# Shaping a nanobody against a DUF6673 domain-containing protein

A lone phenylalanine lies among the methionines, leucines and valines of a mostly helical site on a DUF6673 domain-containing protein from Eubacteriales. Small polar residues, a lysine and a loop complete the surface that this nanobody faces.

Target sequence: MSMLKICGQELELDLFDADTMEIYEKSLNKVVERSKESAKHTELSNAEGIRETCGIMKDFFDEVFGDGTAEKLFKGKNNLAICMDAFGIVSSEAGKMKGQVNAITNKYNLNRAQRRQEGKKNKHGKNGAVVTPTGNASGRDNS

Starting nanobody: QVQLQESGGGLVQPGGSLRLSCAASGTDLGSNFMGWYRQAPGKERELVASIFFDGSIDYAESVEGRFTISRDNVKNTLYLQMNSLKPEDTAMYYCRDIFLQSWGQGTQVTVSS

Backbone model:
């Protein structure tokens, strides 16, 4: 669980909780899909584009953190820099927590595989070692 | 201030290749939603390719399989590799930071025999 400080507010995010993770993932998918559709809108004025992007971000905050959150954070304004900075803070912390969730599940799977290999070693006298290099997926960069 | 500068345009024959670059400053491309757009004479500006901060990529149907968008987060540079170029690809090409609503100045691509 993380406490995020955004625009003078404290927001709780716990992606170890299944219901929270589900809401976060669904809301992030909406951001992705609405942003792709928004990217096709090249005829809008800059102000209209800013409102569209800020609207996507405001809906994300209300869905993930509860109704009224975007109003507390952004005070009814459509400030692109503030909205994007707020989203970036959440996205960065969520990435860290997802890494921690994956590490827990990988540790469980590795320990189960090691118990299976030790069982085989006791039965057959073989020693198993796992050496697997991991690379980043192409086009995916979450620093 | 966000600044985007395109380069790599030019005159090329049909079937040729070009690689466009977009050097960014004042923003981190790895955290953004970036796109390449083009505007042919007398037409509206259209999205050609985009790359979202999670690495997901979309292409316009007219360029899929021929164009490749990529980014180098160390150089903070966005690329568009354009292969099998057609006269219909003739346009001014722009990079855009979609979330920040920032446009580059554009680079001309002309495909002509």
């Amino acid at each position: 669980m993380s406490m995020l400080k955004i625009c003078g507010q404290e927001l709780e995010l716990d992606l170890f909780d299944a219901d929270t993770m589900e809401i976060y993932e669904k809301s992030l998918n909406k951001v992705v899909e609405r942003s792709k559709e928004s990217a096709k809108h090249t005829e809008l004025s800059n102000a209209e584009g800013i409102r569209e992007t800020c609207g996507i971000m405001k809906d994300f905050f209300d869905e993930v953190f509860g109704d009224g959150t975007a109003e507390k954070l952004f005070k009814g304004k459509n400030n692109l820099a503030i909205c994007m900075d707020a989203f970036g803070i959440v996205s960065s912390e969520a990435g860290k927590m997802k890494g921690q969730v994956n590490a827990i599940t990988n540790k469980y799977n590795l320990n189960r595989a090691q118990r299976r290999q030790e069982g085989k070693k006791n039965k057959h006298g073989k020693n198993g070692a796992v050496v697997t290099p991991t690379g980043n997926a192409s086009g995916r960069d979450n620093s | 201030q966000v600044q985007l500068q395109e380069s790599g345009g030019g005159l090329v024959q049909p079937g040729g290749s070009l690689r466009l670059s977009c050097a960014a400053s004042g923003t981190d491309l790895g955290s953004n939603f970036m796109g390449w757009y083009r505007q042919a004479p007398g037409k509206e500006r259209e999205l050609v390719a985009s790359i979202f901060f999670d690495g997901s990529i979309d292409y316009a149907e007219s360029v899929e399989g021929r164009f490749t968008i990529s980014r180098d987060n160390v150089k903070n540079t966005l690329y568009l590799q354009m292969n099998s170029l057609k006269p219909e690809d003739t346009a001014m090409y722009y990079c855009r930071d979609i979330f920040l609503q920032s446009w580059g100045q554009g680079t001309q691509v002309t495909v002509s025999s």

All structures and binding changes here are a computational model's predictions, not laboratory observations. Numbering is sequential along each chain rather than by an antibody scheme. Every swap is made in the binder, and each mutant is compared with the working design, the best so far.

## Mutant 1

Q: What does R96F/L100V do in the binder's CDR3 loop?

A: The mutant is predicted to bind much more weakly. Beforehand, Arg96 grazes target Ala39 and His41, while Leu100 rests on target Leu80. Afterward, the binder cannot be placed reliably, so no new contacts explain the loss. The starting design stays.

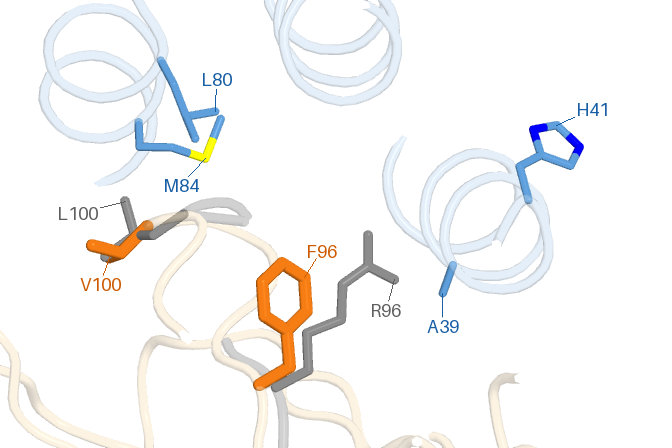
R96F/L100V, with old side chains gray, new ones orange, and target Ala39, His41, Leu80 and Met84 blue. Only one of the repeated predictions is pictured each time, with dashes for its possible hydrogen bonds; the description keeps to bonds found in a majority of the models.

## Mutant 2

Q: How does L100R/Q101N fare in the same loop?

A: It is predicted to bind more tightly and becomes the working design. Arg100 keeps the contact with target Leu80 and adds Met84, plausibly through its long hydrocarbon stem. Where Gln101 lay against target Gly49, the shorter Asn101 hydrogen-bonds to the target backbone at Leu44 and Ser45. The backbone of binder Phe99 also gains a hydrogen bond to target Thr53. Either swap could be responsible.

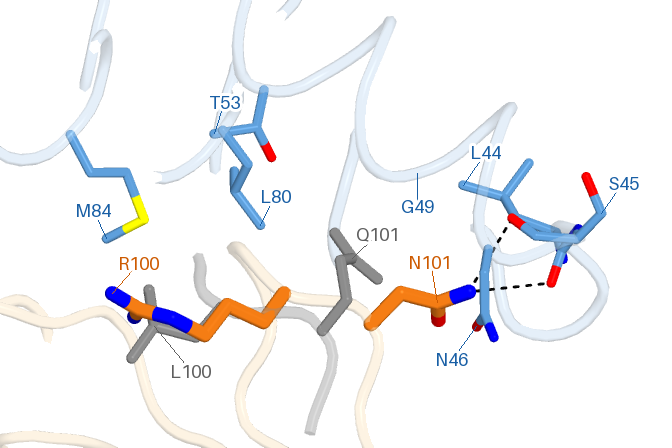
L100R/Q101N with target Leu44, Ser45, Gly49, Leu80 and Met84.

## Mutant 3

Q: What happens when F52Y/F99W replaces two phenylalanines?

A: The binder is predicted to bind more tightly, and both swaps carry forward. Tyr52 meets target Val32 as before. Trp99 keeps the contacts with target Thr53, Met57 and Met84, reaches Phe87 and hydrogen-bonds to Ser35. Its larger ring system, which carries a hydrogen-bond donor, seems suited to a greasy patch with a polar edge, though Tyr52 may contribute too.

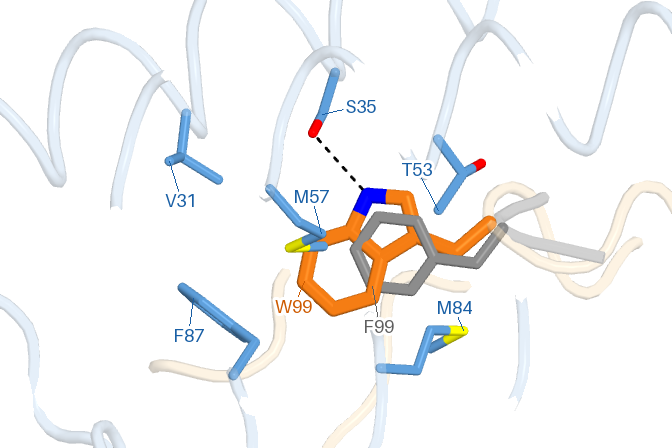
F99W with target Ser35, Thr53, Met57, Met84 and Phe87.

## Mutant 4

Q: What comes of Y52V/G55A in CDR2?

A: Predicted binding is about the same, so neither swap is kept. Val52 still reaches target Val32, suggesting that this contact needs no ring. Binder position 55 has no lasting contact either way.

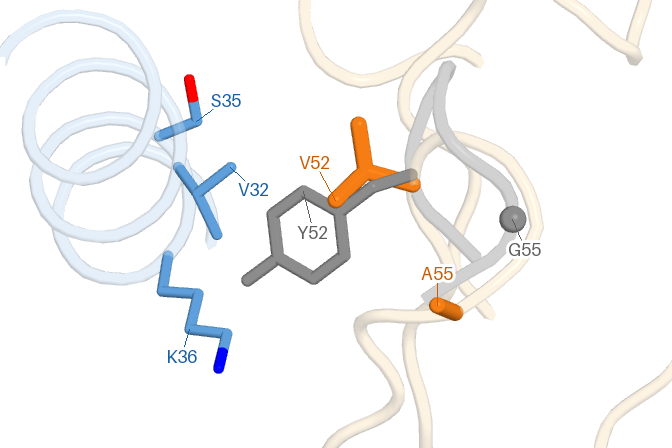
Y52V/G55A with target Val32, Ser35 and Lys36.

## Mutant 5

Q: How does S56D/W99F compare?

A: It is predicted to bind much more weakly and is dropped. Phe99 holds on to target Thr53, Met57 and Met84 but loses Phe87 and the hydrogen bond to Ser35. That may explain the decline, although Asp56 also brings a charge to the edge of nonpolar target Val32.

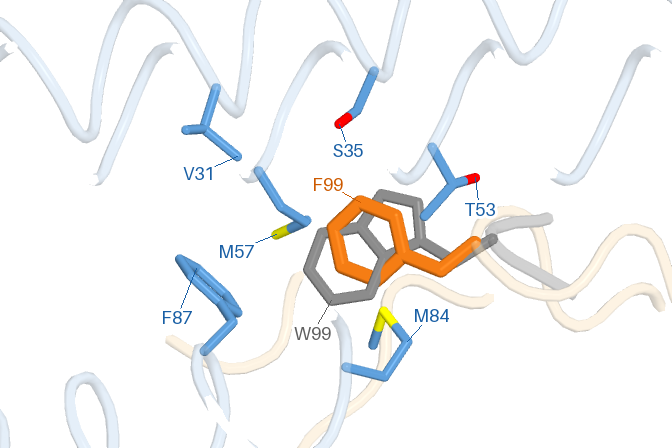
W99F with target Ser35, Met57, Met84 and Phe87.

## Mutant 6

Q: What is the effect of N32T/D54N?

A: This mutant is predicted to bind more tightly and takes over as the working design. Thr32, like the asparagine before it, only brushes target Met84, and the uncharged Asn54 now just reaches target Leu28. Binder Trp99 gains target Val31, while binder Phe53 loses target Val32. These small shifts do not clearly explain the gain.

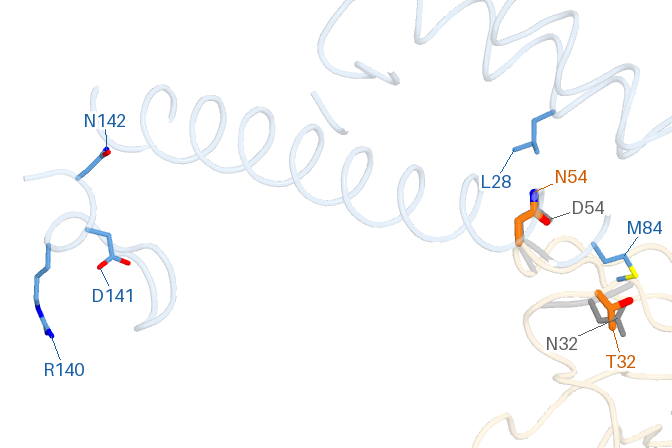
N32T/D54N with target Leu28 and Met84.

## Mutant 7

Q: What if F33W/W99F makes two aromatic residues trade places?

A: The result is predicted to bind much more weakly and is set aside. In the working design, Phe33 covers target Ser35 and Ala39, and Trp99 spans the hydrophobic patch. The mutant has no dependable pose, so crowding at binder position 33 and lost reach at 99 remain guesses.

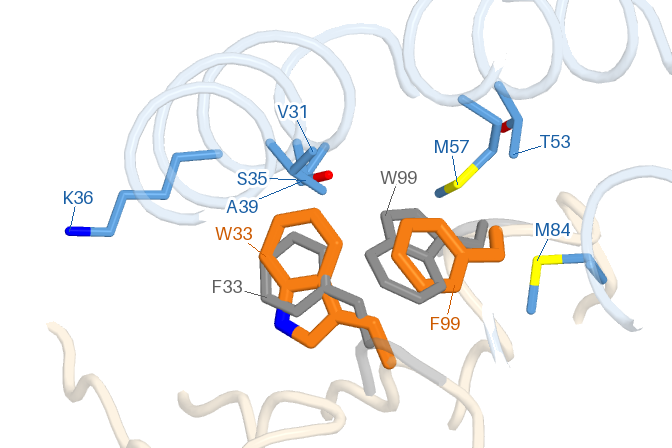
F33W/W99F with target Ser35, Ala39, Met57 and Met84.

## Mutant 8

Q: Where does R96I/N101K lead?

A: The binder is predicted to bind much more weakly, so the working design stands. By now Arg96 hydrogen-bonds to the target backbone at Ala39 and His41, which an isoleucine side chain cannot do. Lys101 gives up target Leu44 and Ser45 for hydrogen bonds to Ser38, contact with Gly49 and a salt bridge to Glu52. The binder shifts and sheds packing elsewhere, and the new bonds apparently fail to compensate.

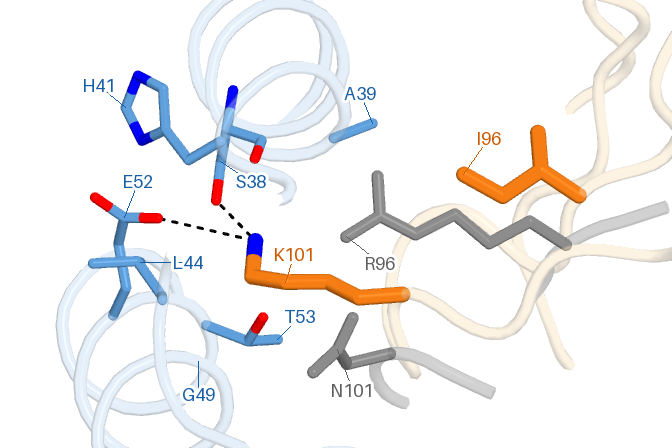
R96I/N101K with target Ser38, Ala39, His41, Leu44 and Glu52.

## Mutant 9

Q: And N54F/W99K?

A: This pair is predicted to bind much more weakly and is discarded. No trustworthy pose emerges. Asn54 had little contact to lose, whereas Trp99 lay against target Val31, Met57, Met84 and Phe87. A charged lysine probably suits that surface poorly, though the swaps are not tested separately.

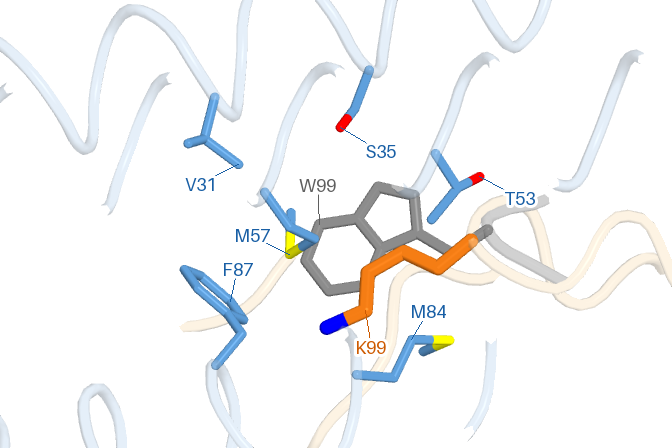
W99K with target Val31, Met57, Met84 and Phe87.

## Mutant 10

Q: What follows from F33G/F53Y?

A: Predicted binding hardly moves, and the working design stays. Gly33 gives up the packing against target Ser35 and Ala39, while Tyr53 keeps target Leu28 and Phe87 and adds Val32. Binder Tyr52 picks up target Ser35 and Lys36, perhaps covering for the missing ring.

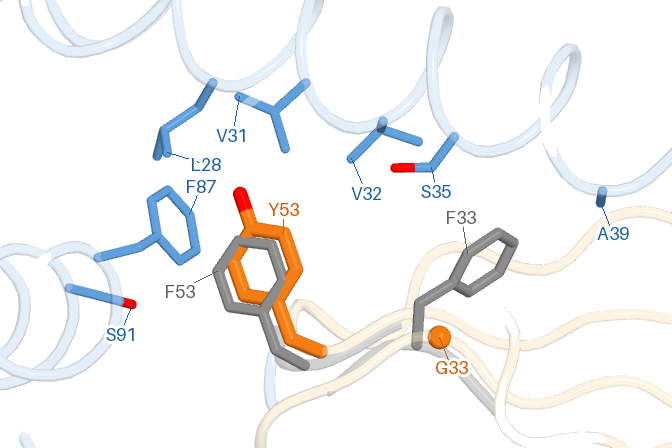
F33G/F53Y with target Leu28, Val32, Ser35, Ala39 and Phe87.

## Mutant 11

Q: How does the binder respond to Y52M/N101H?

A: It is predicted to bind about as tightly, and the swaps are left behind. Met52 retains target Val32 and adds Ser35. His101 exchanges the hydrogen bonds to target Leu44 and Ser45 for others to Thr53 and the Gly49 backbone, seemingly an even trade.

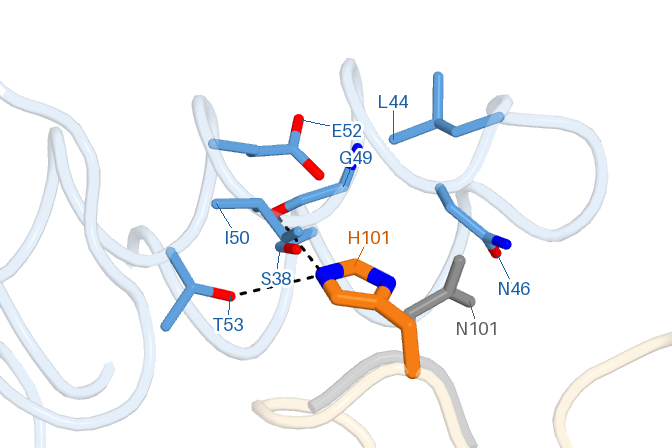
N101H with target Leu44, Gly49 and Thr53.

## Mutant 12

Q: What does T32I/Y52R bring?

A: The mutant is predicted to bind much more weakly and goes no further. Ile32 skims target Met84, as threonine did. Arg52 still meets target Val32 but also presses against Lys36, so repulsion between two positive charges is a likely cause.

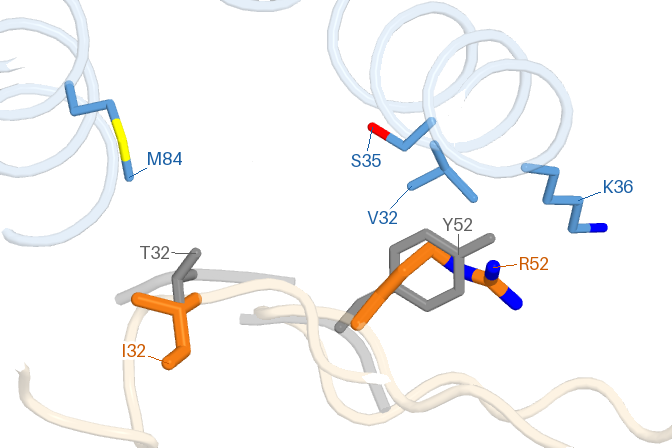
T32I/Y52R with target Val32, Lys36 and Met84.

## Mutant 13

Q: What happens when F33V/I98V shrinks two side chains?

A: The binder is predicted to bind more tightly, and both swaps join the working design. Val33 loses target Ala39 and only grazes Ser35, while Val98 keeps target Ala39 and adds Ser38. Binder Tyr37 now packs against target Ala39, and binder Tyr52 against target Ser35 and Lys36. Less bulk may let these neighbours settle onto the helix.

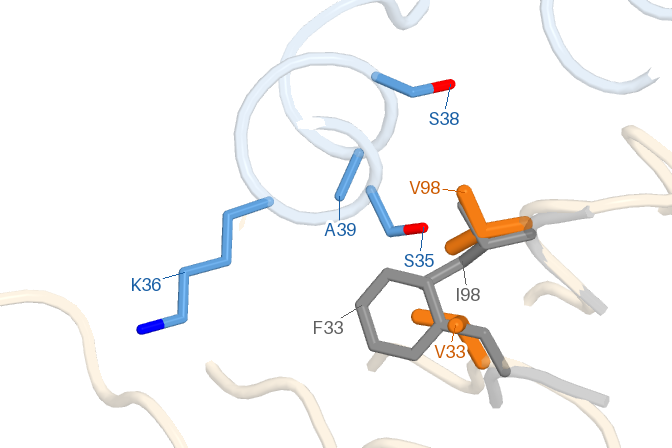
F33V/I98V with target Ser35, Lys36, Ser38 and Ala39.

## Mutant 14

Q: What about the smaller residues of V98G/N101S?

A: This mutant is predicted to bind much more weakly and is not kept. Gly98 loses the packing against target Ser38 and Ala39, and Ser101 the hydrogen bonds to target Leu44 and Ser45. The binder moves, and its Arg96 lets go of the target backbone. One or both replacements may be too short to hold CDR3 in place.

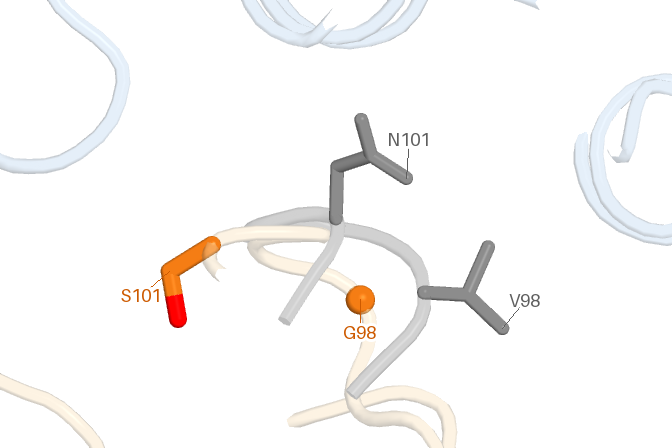
V98G/N101S, with the old binder laid onto the new pose and no target residue near enough to draw.

## Mutant 15

Q: How does F53N/S56L turn out?

A: Predicted binding is essentially level, leaving the working design in place. Phe53 packs against target Leu28, Val31, Val32 and Phe87, which Asn53 merely brushes. Leu56 makes only glancing contact with target Val32 and Lys36. The contacts do not explain why losing the ring's packing costs so little.

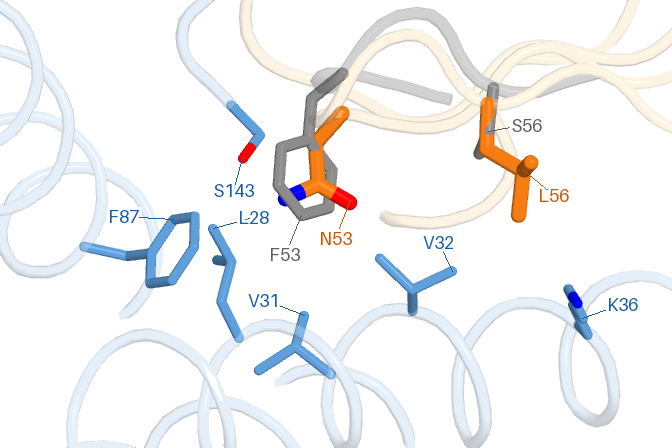
F53N/S56L with target Leu28, Val31, Val32, Lys36 and Phe87.

## Mutant 16

Q: What is the outcome of F53Y/R96N?

A: It is predicted to bind much more weakly and is rejected. Tyr53 keeps the old ring's contacts except for target Val32, but Asn96 loses the bonds to the target backbone at Ala39 and His41. Since mutant 10 tolerates Tyr53, losing arginine's reach is the likelier cause.

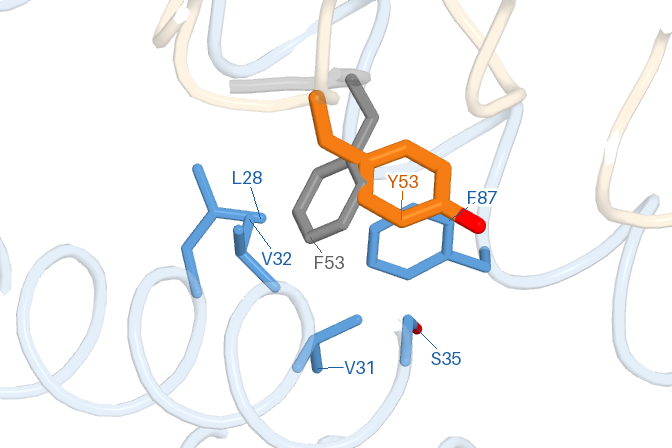
F53Y with target Leu28, Val31, Val32 and Phe87, the old binder laid onto the new pose.

## Mutant 17

Q: What does W99Y/R100L do?

A: The mutant is predicted to bind more weakly, so neither swap is adopted. Tyr99 preserves the hydrogen bonds to target Ser35 and Thr53 but misses Val31 and Phe87. Leu100 meets target Leu80 and Met84 just as arginine does. The smaller ring may be to blame, though the lost charge could also matter.

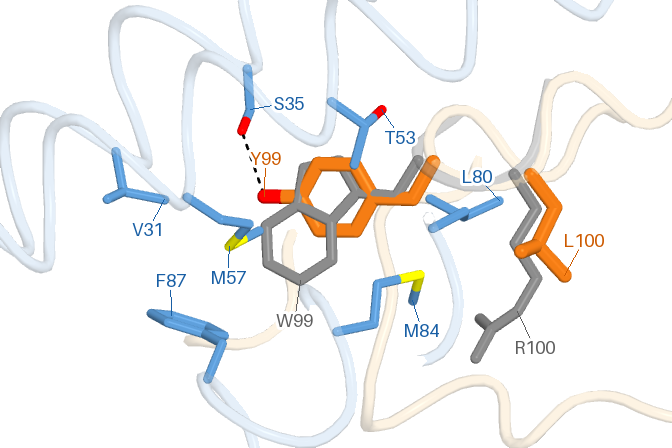
W99Y/R100L with target Val31, Ser35, Leu80, Met84 and Phe87.

## What this target wants

The best design is mutant 13, which carries N32T/F33V/F52Y/D54N/I98V/F99W/L100R/Q101N and is predicted to bind much more tightly than the start, with a confidently modelled interface.

Final nanobody: QVQLQESGGGLVQPGGSLRLSCAASGTDLGSTVMGWYRQAPGKERELVASIYFNGSIDYAESVEGRFTISRDNVKNTLYLQMNSLKPEDTAMYYCRDVWRNSWGQGTQVTVSS

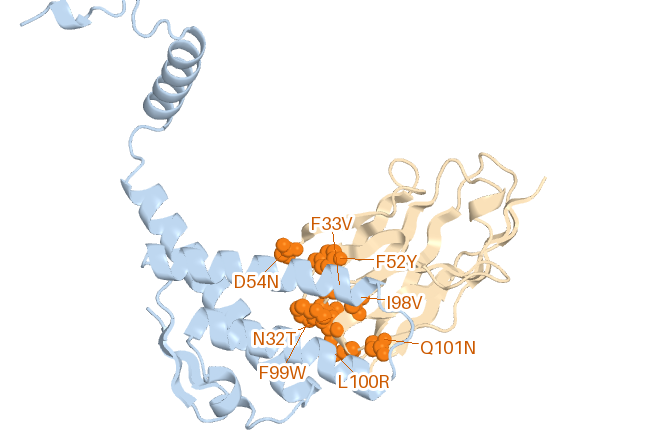
The final complex, with the target pale blue, the binder pale orange and side chains that differ from the start as orange spheres.

Because swaps come in pairs, individual roles are inferred. The predictions favor an interface carried by CDR3. Binder Trp99 spans target Val31, Met57, Met84 and Phe87 while hydrogen-bonding to Ser35 and Thr53. The binder's long Arg96 and polar Asn101 bond to the target backbone, with histidine a plausible alternative at 101. Its compact Val98 fits against target Ser38 and Ala39, and its Arg100 lies along target Leu80 and Met84.

Elsewhere in the binder, the predictions favor keeping Tyr37 and Trp103 against target Thr42, and Asp58 paired with target Lys36, though none of these is varied. Position 33 can be small, 52 accepts several uncharged side chains, and 53 tolerates tyrosine or asparagine. The predictions argue against replacing the binder's Arg96 or Trp99, cutting 98 and 101 down to glycine and serine together, or placing a positive charge beside target Lys36.